Reading a nanobody's contacts on a DUF6457 domain protein, one change at a time

The surface in question sits near the end of a small protein: the close of one helix, a glycine-rich turn, and the helix that follows. It is a mixed patch. Small alanines leave room for a partner to come close, a valine, a leucine and a methionine offer greasy surface, and arginines and aspartates add charge of both signs. The protein is a DUF6457 domain-containing protein from Actinomycetes, and the binder is a nanobody, a single antibody domain that usually grips through three loops, CDR1, CDR2 and CDR3.

Structures and outcomes alike are computed, not measured: each verdict on binding is a prediction that rests on scoring a modeled interface. Whether any of these designs really binds is unknown.

Target sequence: MTSDDWLARVAADLGVEPLAKTDDLLDLTREIAHSLERRFGPLTLFLLGQAVAAGGDRDVLVARLRAMLPAG
Starting nanobody: QVQLVESGGGLVQAGGSLRLSCAASGYTFSIHAMGWYRQAPGKERELVAGILVSSGLTYYADSVKGRFTISRDNAKNTVYLQMNSLKPEDTAVYYCAAALSPIGRYSYWGQGTQVTVSS

Computed backbone of the complex, before any changes:
């Protein structure tokens, strides 16, 4: 198993779309860790996932979350 | 029902500035966010900037940060996009958009205004 295969297998098992533009999500988690605390990265992405599932635009929501972060 | 009317597009030399306006009418009480998207020939439409009505929070695509500023006149239900330091790659049709839901889904669109930046 390679690390690239893991996310594809998870998406297939859970019946969800594969993740696109994963670097954007990783960049957001790094910014959260820098501005706040590392533990909030995964938790924020989970909340983001809930909003996207409810019909939200992921690119808009990522940009909004980055704008909410305190300066560094 | 919301209607959006853009204005302010045109031809400008690289390094120049333009200010776009978008006036909202109709059921404007329901608007949670307004924003700007752009679409260049052969490319997908992309977010440029947005503003939340209640809080005034602004957000931007990385490609325009530091050069473009979105603002809103609360009394007139009008948003503006100040575009400075324009580059040829900013050439596109610019669309005003409004979201009636806080989750950031833009449901209402203007007809667009052309911005052309010559070198």
């Amino acid at each position: 198993m390679t690390s690239d295969d893991w996310l594809a297998r998870v998406a297939a098992d859970l019946g969800v779309e594969p993740l696109a533009k994963t670097d954007d999500l990783l960049d957001l988690t790094r910014e959260i860790a820098h501005s706040l605390e590392r533990r909030f990265g995964p938790l924020t992405l989970f909340l983001l996932g809930q909003a996207v599932a409810a019909g939200g635009d992921r690119d808009v929501l990522v940009a909004r979350l980055r704008a909410m972060l305190p300066a560094g | 029902q919301v209607q959006l009317v853009e204005s302010g597009g045109g031809l400008v030399q690289a390094g120049g500035s333009l200010r776009l306006s978008c006036a909202a009418s109709g059921y404007t009480f329901s608007i949670h966010a307004m924003g700007w998207y752009r679409q260049a020939p052969g490319k997908e439409r992309e977010l440029v900037a947005g503003i939340l009505v209640s809080s005034g929070l602004t957000y931007y695509a990385d490609s325009v940060k530091g050069r473009f500023t979105i603002s809103r006149d609360n009394a007139k239900n009008t948003v503006y996009l100040q575009m400075n330091s324009l580059k040829p790659e900013d050439t596109a049709v610019y669309y005003c958009a409004a979201a009636l839901s806080p989750i950031g889904r833009y449901s209402y669109w203007g007809q667009g205004t052309q911005v052309t930046v010559s070198s």

Residues are numbered sequentially along each chain. Each mutant is compared with the reference, the best design so far, and replaces it only if predicted to bind better. The starting design has no reliable modeled placement on the target, so its contacts can't be listed.

Mutant 1. The binder is changed by R105G, in CDR3. What follows for predicted binding is impairment, and the reference stays. Neither version has a dependable placement, so no contact explains the result. Glycine does remove a long, positively charged side chain, and that loss may be what hurts.

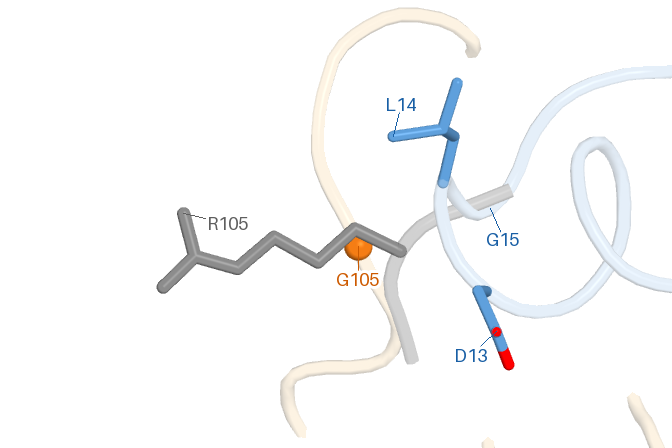
R105G, with the old binder laid onto the new pose and target residues D13, L14 and G15 drawn; the old side chain is gray, the new one orange and the target blue. Each close-up shows one of several predicted models, with close polar atoms joined by dashes; the discussion ignores those that don't recur across predictions.

Mutant 2. Next come L57V in CDR2 and I103V in CDR3, and predicted affinity for the target worsens. The reference is kept. Again there are no trustworthy contacts before or after. Both changes trim a greasy side chain slightly, so lost hydrophobic surface is a possible reason, though the two can't be separated.

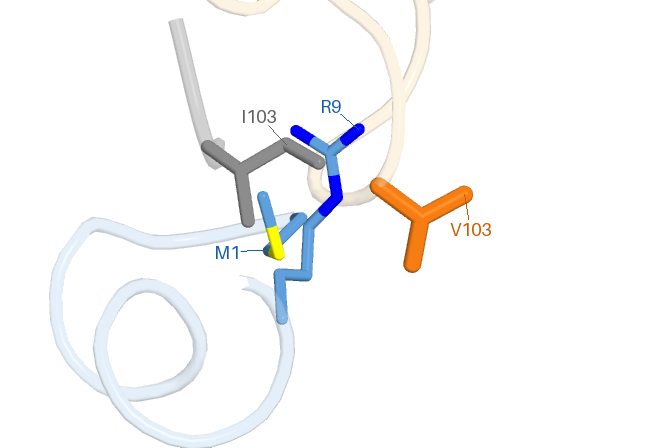
I103V, with the old binder laid onto the new pose and target residues M1 and R9 drawn.

Mutant 3. Variant Y59E plus G104A, in CDR2 and CDR3: predicted target affinity is lower than the reference's, so neither change is carried forward. The placement remains unsettled. Y59E trades a large aromatic ring for a smaller, negatively charged chain, which may cost contact surface, but G104A could equally be responsible.

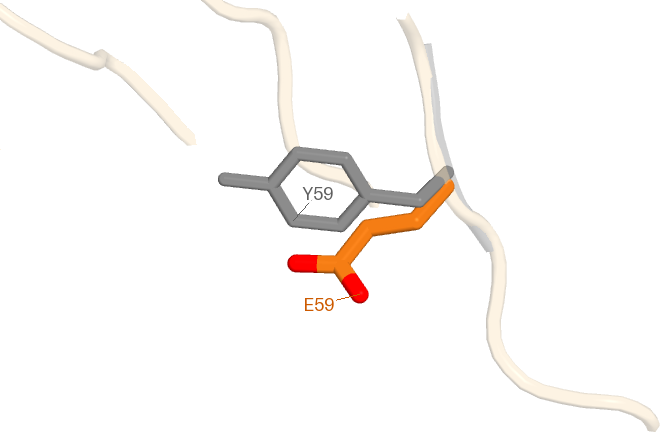
Y59E, with the old binder laid onto the new pose; no target residue is close enough to be drawn.

Mutant 4. When Y59F and I103V are introduced into the reference, predicted binding to the target is weakened, and the reference stands. F59 keeps the aromatic ring and loses only the hydroxyl, while V103 is slightly smaller than isoleucine. Either small loss might matter; without a reliable placement of the reference, the contacts can't say which.

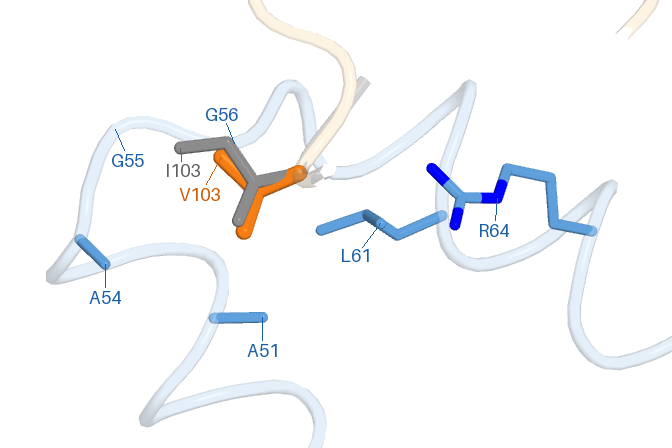
I103V, with target residues A51, A54, G55, G56, L61 and R64 drawn.

Mutant 5. The Y59G and R105Y substitutions together reduce predicted affinity for the target, and both are dropped. G59 has no side chain to offer, and Y105 gives up arginine's positive charge. Either loss could contribute, but there are still no dependable contacts to test the idea.

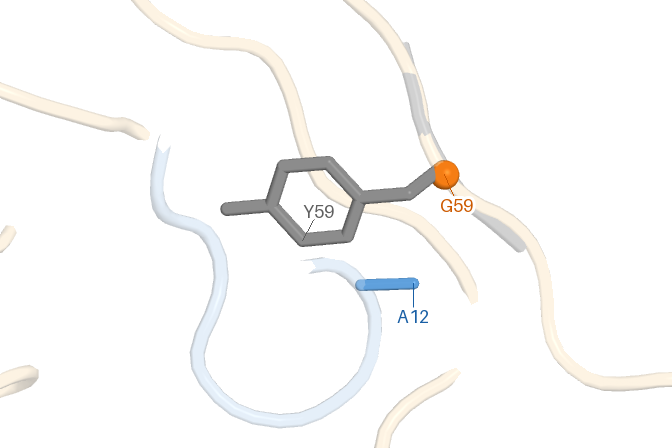
Y59G, with the old binder laid onto the new pose and target residue A12 drawn.

Mutant 6. The binder is changed by L100T and S107D, both in CDR3. What follows for predicted binding is enhancement, and both changes enter the reference. The model now settles into a confident placement on the helix-turn-helix patch, yet neither T100 nor D107 keeps a steady contact with the target. The contacts therefore don't explain the gain.

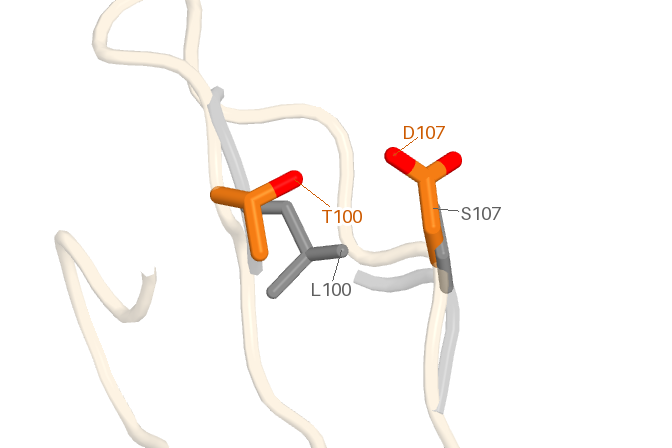
L100T and S107D; no target residue is close enough to be drawn.

Mutant 7. With H32Y in CDR1 and T58A in CDR2, predicted affinity for the target improves, and the new reference carries both. The contacts offer no reason. Y32 finds no steady partner, just as H32 had none, and A58 only grazes the target's A67, as T58 did. Elsewhere, the binder's R105 even loses a hydrogen bond to the backbone of the target's A54.

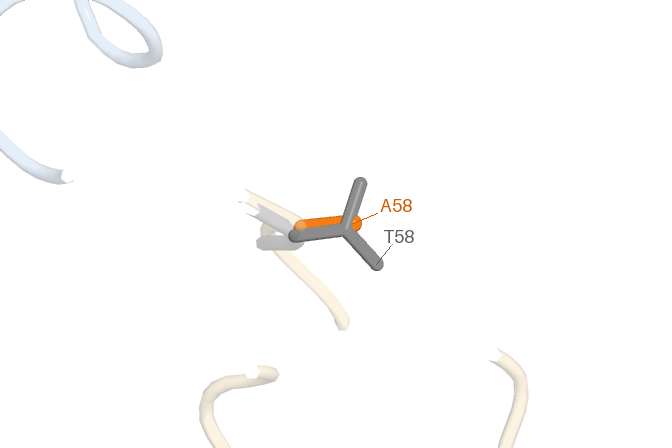
T58A; no target residue is close enough to be drawn.

Mutant 8. Variant L57I plus G104D: predicted target affinity is much lower than the reference's, so both are discarded. In the reference, L57 rests against the target's A67, and G104 shares a backbone-to-backbone hydrogen bond with the target's D57. The mutant has no dependable placement. D104 would bring a negative charge close to the negative D57, a likely source of repulsion.

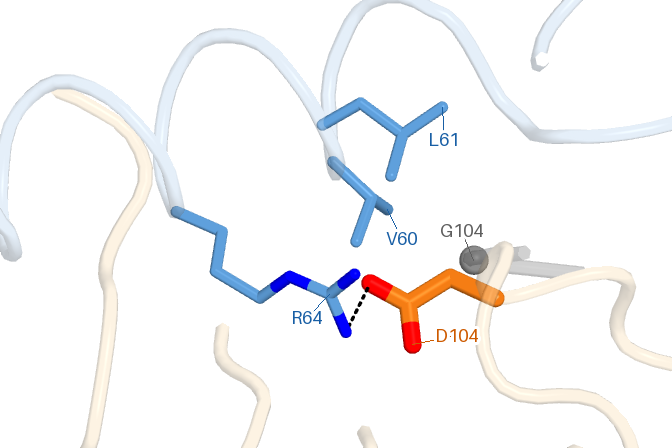
G104D, with target residues V60, L61 and R64 drawn.

Mutant 9. When L57T and G104D are introduced into the reference, predicted binding is again greatly weakened, and the reference is unchanged. The same two contacts are at stake, L57 on A67 and G104 with D57, and confidence in the placement is lost once more. T57 is also more polar than leucine, but the charge clash suggested for D104 would apply here too.

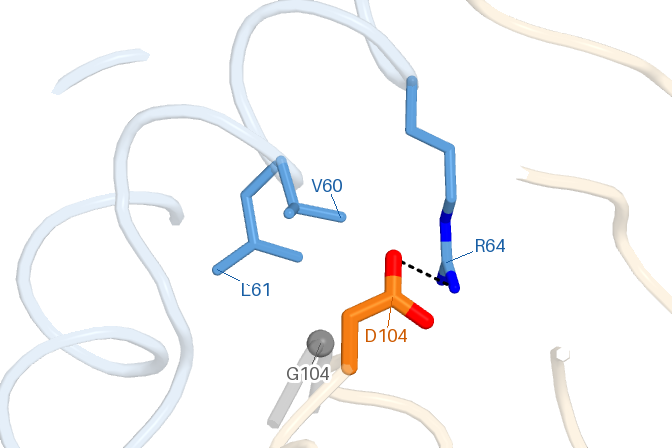
G104D, with target residues V60, L61 and R64 drawn.

Mutant 10. The A33E substitution, in CDR1, enhances predicted affinity for the target and joins the reference. A33 had no steady contact. E33 forms a salt bridge with the target's R64, and the binder's R105 regains its hydrogen bond to the backbone of A54. Since this is the only change, the gain is its own, and the pairing of opposite charges is the likely reason.

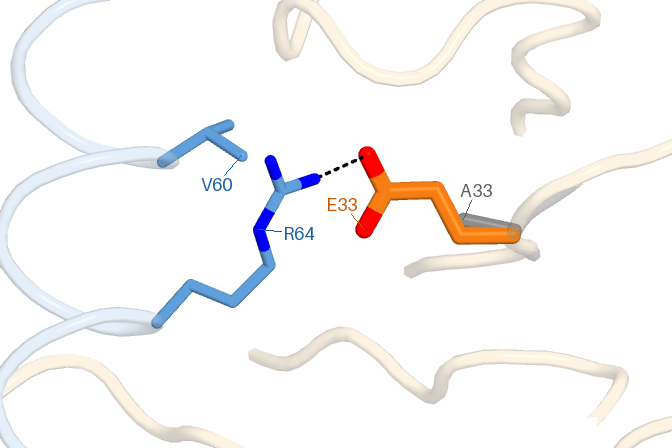
A33E, with target residues V60 and R64 drawn.

Mutant 11. The binder is changed by Y59W and R105F. What follows for predicted binding is severe impairment, and neither change is kept. Y59 had been lying against the target's V60, A63 and R64, while R105 bonded to the backbone of A54 and rested on G55. Now no confident placement remains. Phenylalanine can't form R105's side-chain hydrogen bond, which may be part of the cost; the bulkier W59 may be another part.

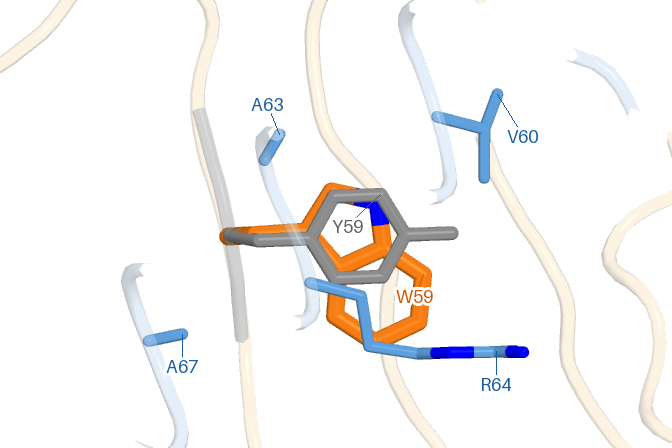
Y59W, with target residues V60, A63, R64 and A67 drawn.

Mutant 12. With L52V in CDR2 and Y106F in CDR3, predicted affinity for the target improves, and both are carried forward. V52 still sits against the target's R64, as L52 did, and F106 still covers V60. The binder's I103 gives up contacts with G55 and G56, so the contact list doesn't show a gain. Losing tyrosine's hydroxyl may suit F106 to greasy V60.

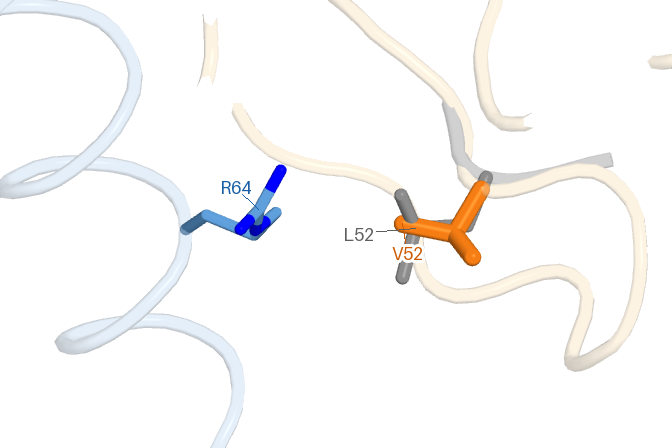
L52V, with target residue R64 drawn.

Mutant 13. Variant V52T plus Y59H: predicted target affinity is far lower than the reference's, which stays in place. T52 only grazes R64, where V52 had packed. H59 keeps A63 and R64 but loses V60, perhaps because histidine is more polar and smaller than tyrosine. I103 regains G55 and G56, while G104's backbone bond to D57 disappears.

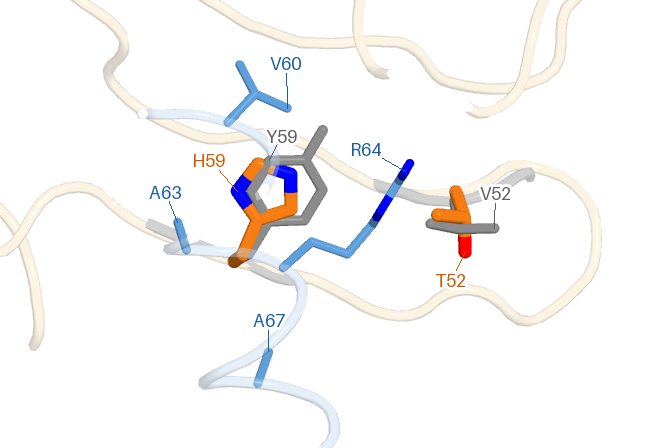
Y59H and V52T, with target residues V60, A63, R64 and A67 drawn.

Mutant 14. When V52T and Y59T are introduced into the reference, predicted binding to the target is badly weakened, and both are rejected. The reference has V52 on R64 and Y59 across V60, A63 and R64; the mutant has no reliable placement. T59 lacks an aromatic ring to cover that surface, a plausible reason, though V52T comes along with it.

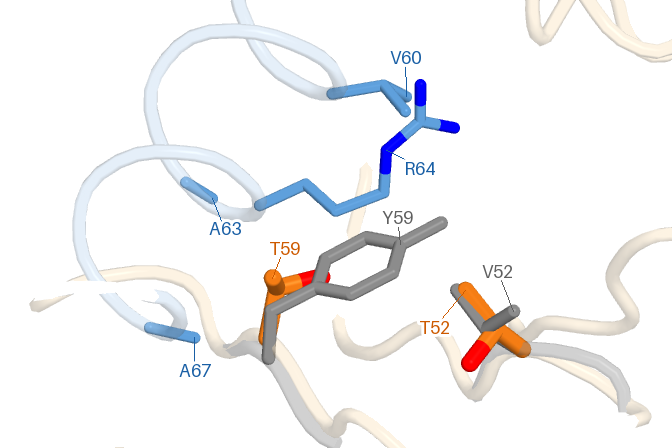
Y59T and V52T, with the variant laid onto the earlier design's pose and target residues V60, A63, R64 and A67 drawn.

Mutant 15. The Y32W and F106M substitutions together reduce predicted affinity for the target, so the reference holds. W32 brushes R64 no more firmly than Y32 did. M106 touches V60 only lightly, where F106 had packed well, perhaps because it lacks the flat ring. Elsewhere, I103 gains A51 and R105 loses G55.

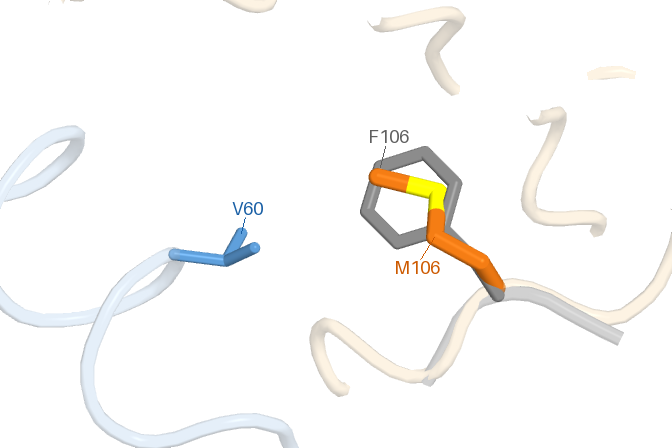
F106M, with target residue V60 drawn.

Mutant 16. The binder is changed by I103P and R105K. What follows for predicted binding is a large impairment, and neither change survives. I103 had packed against A54; P103 makes only faint contact with G56, L61 and R64. K105 still rests on G55 but loses the hydrogen bond to A54's backbone. Because K105 keeps the positive charge, charge alone doesn't seem to be enough at this position.

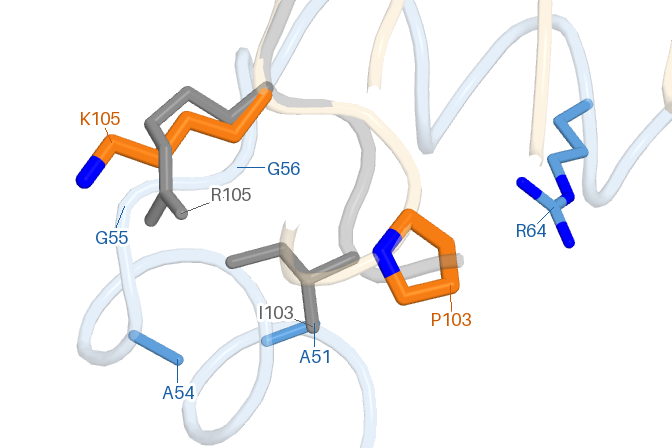
I103P and R105K, with target residues A51, A54, G55, G56 and R64 drawn.

Mutant 17. With L57W and P102E, in CDR2 and CDR3, predicted affinity for the target worsens sharply, and the reference is retained. The contacts don't explain this. W57 still covers A67 and M68 and adds a hydrogen bond to A67's backbone, and E102 keeps the backbone hydrogen bond to R64 that P102 makes.

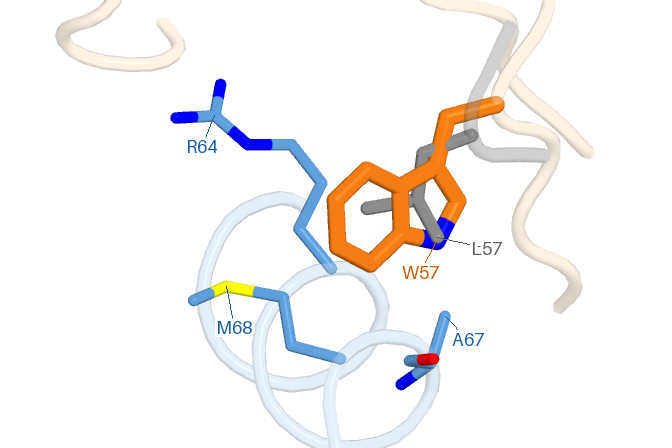
L57W, with target residues R64, A67 and M68 drawn.

The best design overall is therefore mutant 12, which carries L100T, S107D, H32Y, T58A, A33E, L52V and Y106F. It is predicted to bind far better than the starting design, with a confident modeled interface.

Final nanobody: QVQLVESGGGLVQAGGSLRLSCAASGYTFSIYEMGWYRQAPGKERELVAGIVVSSGLAYYADSVKGRFTISRDNAKNTVYLQMNSLKPEDTAVYYCAAATSPIGRFDYWGQGTQVTVSS

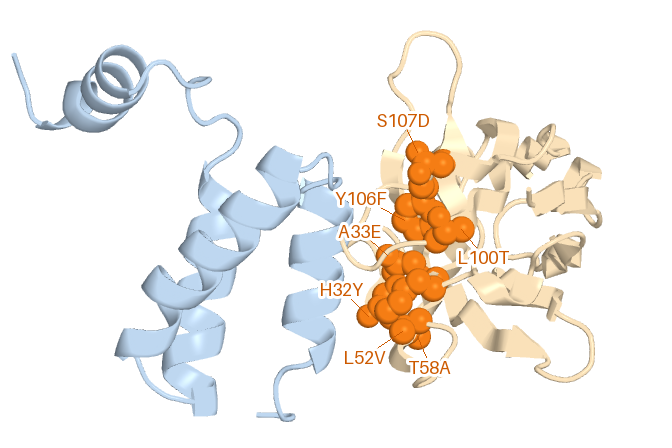
The whole final complex, with the target pale blue, the binder pale orange, and the side chains that differ from the start shown as orange spheres.

What does this target want from a binder? The predictions favor a negative charge facing R64, and E33 is the clearest lesson because it was tested alone. Beside it, V52 lies on R64 and Y59 spans V60, A63 and R64. All six replacements tried at 59 did worse, always with a partner change, so tyrosine looks like the safe choice. A threonine at 52 is best avoided, with the same caution.

Greasy residues suit the greasy spots: L57 on A67 and M68, F106 on V60, and framework L47 on D59 and V60. Valine, isoleucine, threonine and tryptophan at 57 all came out worse in company, so leucine is favored there, though not proven essential.

At the turn, G104 pairs backbone to backbone with D57, and an aspartate there is best avoided. I103 packs on A54, and neither valine nor proline improved on it in combination. R105 bonds to A54's backbone and rests on G55; glycine alone did worse, as did tyrosine, phenylalanine and lysine alongside other changes. P102 adds a backbone bond to R64.

The framework helps too: Y37 hydrogen-bonds to D57, and D62 forms a salt bridge with R66. K65, by contrast, places a like charge near R66, an untested spot where a neutral or acidic residue might fit better. The gains that came with L100T, S107D, H32Y and T58A are worth keeping, but the contacts don't reveal their cause.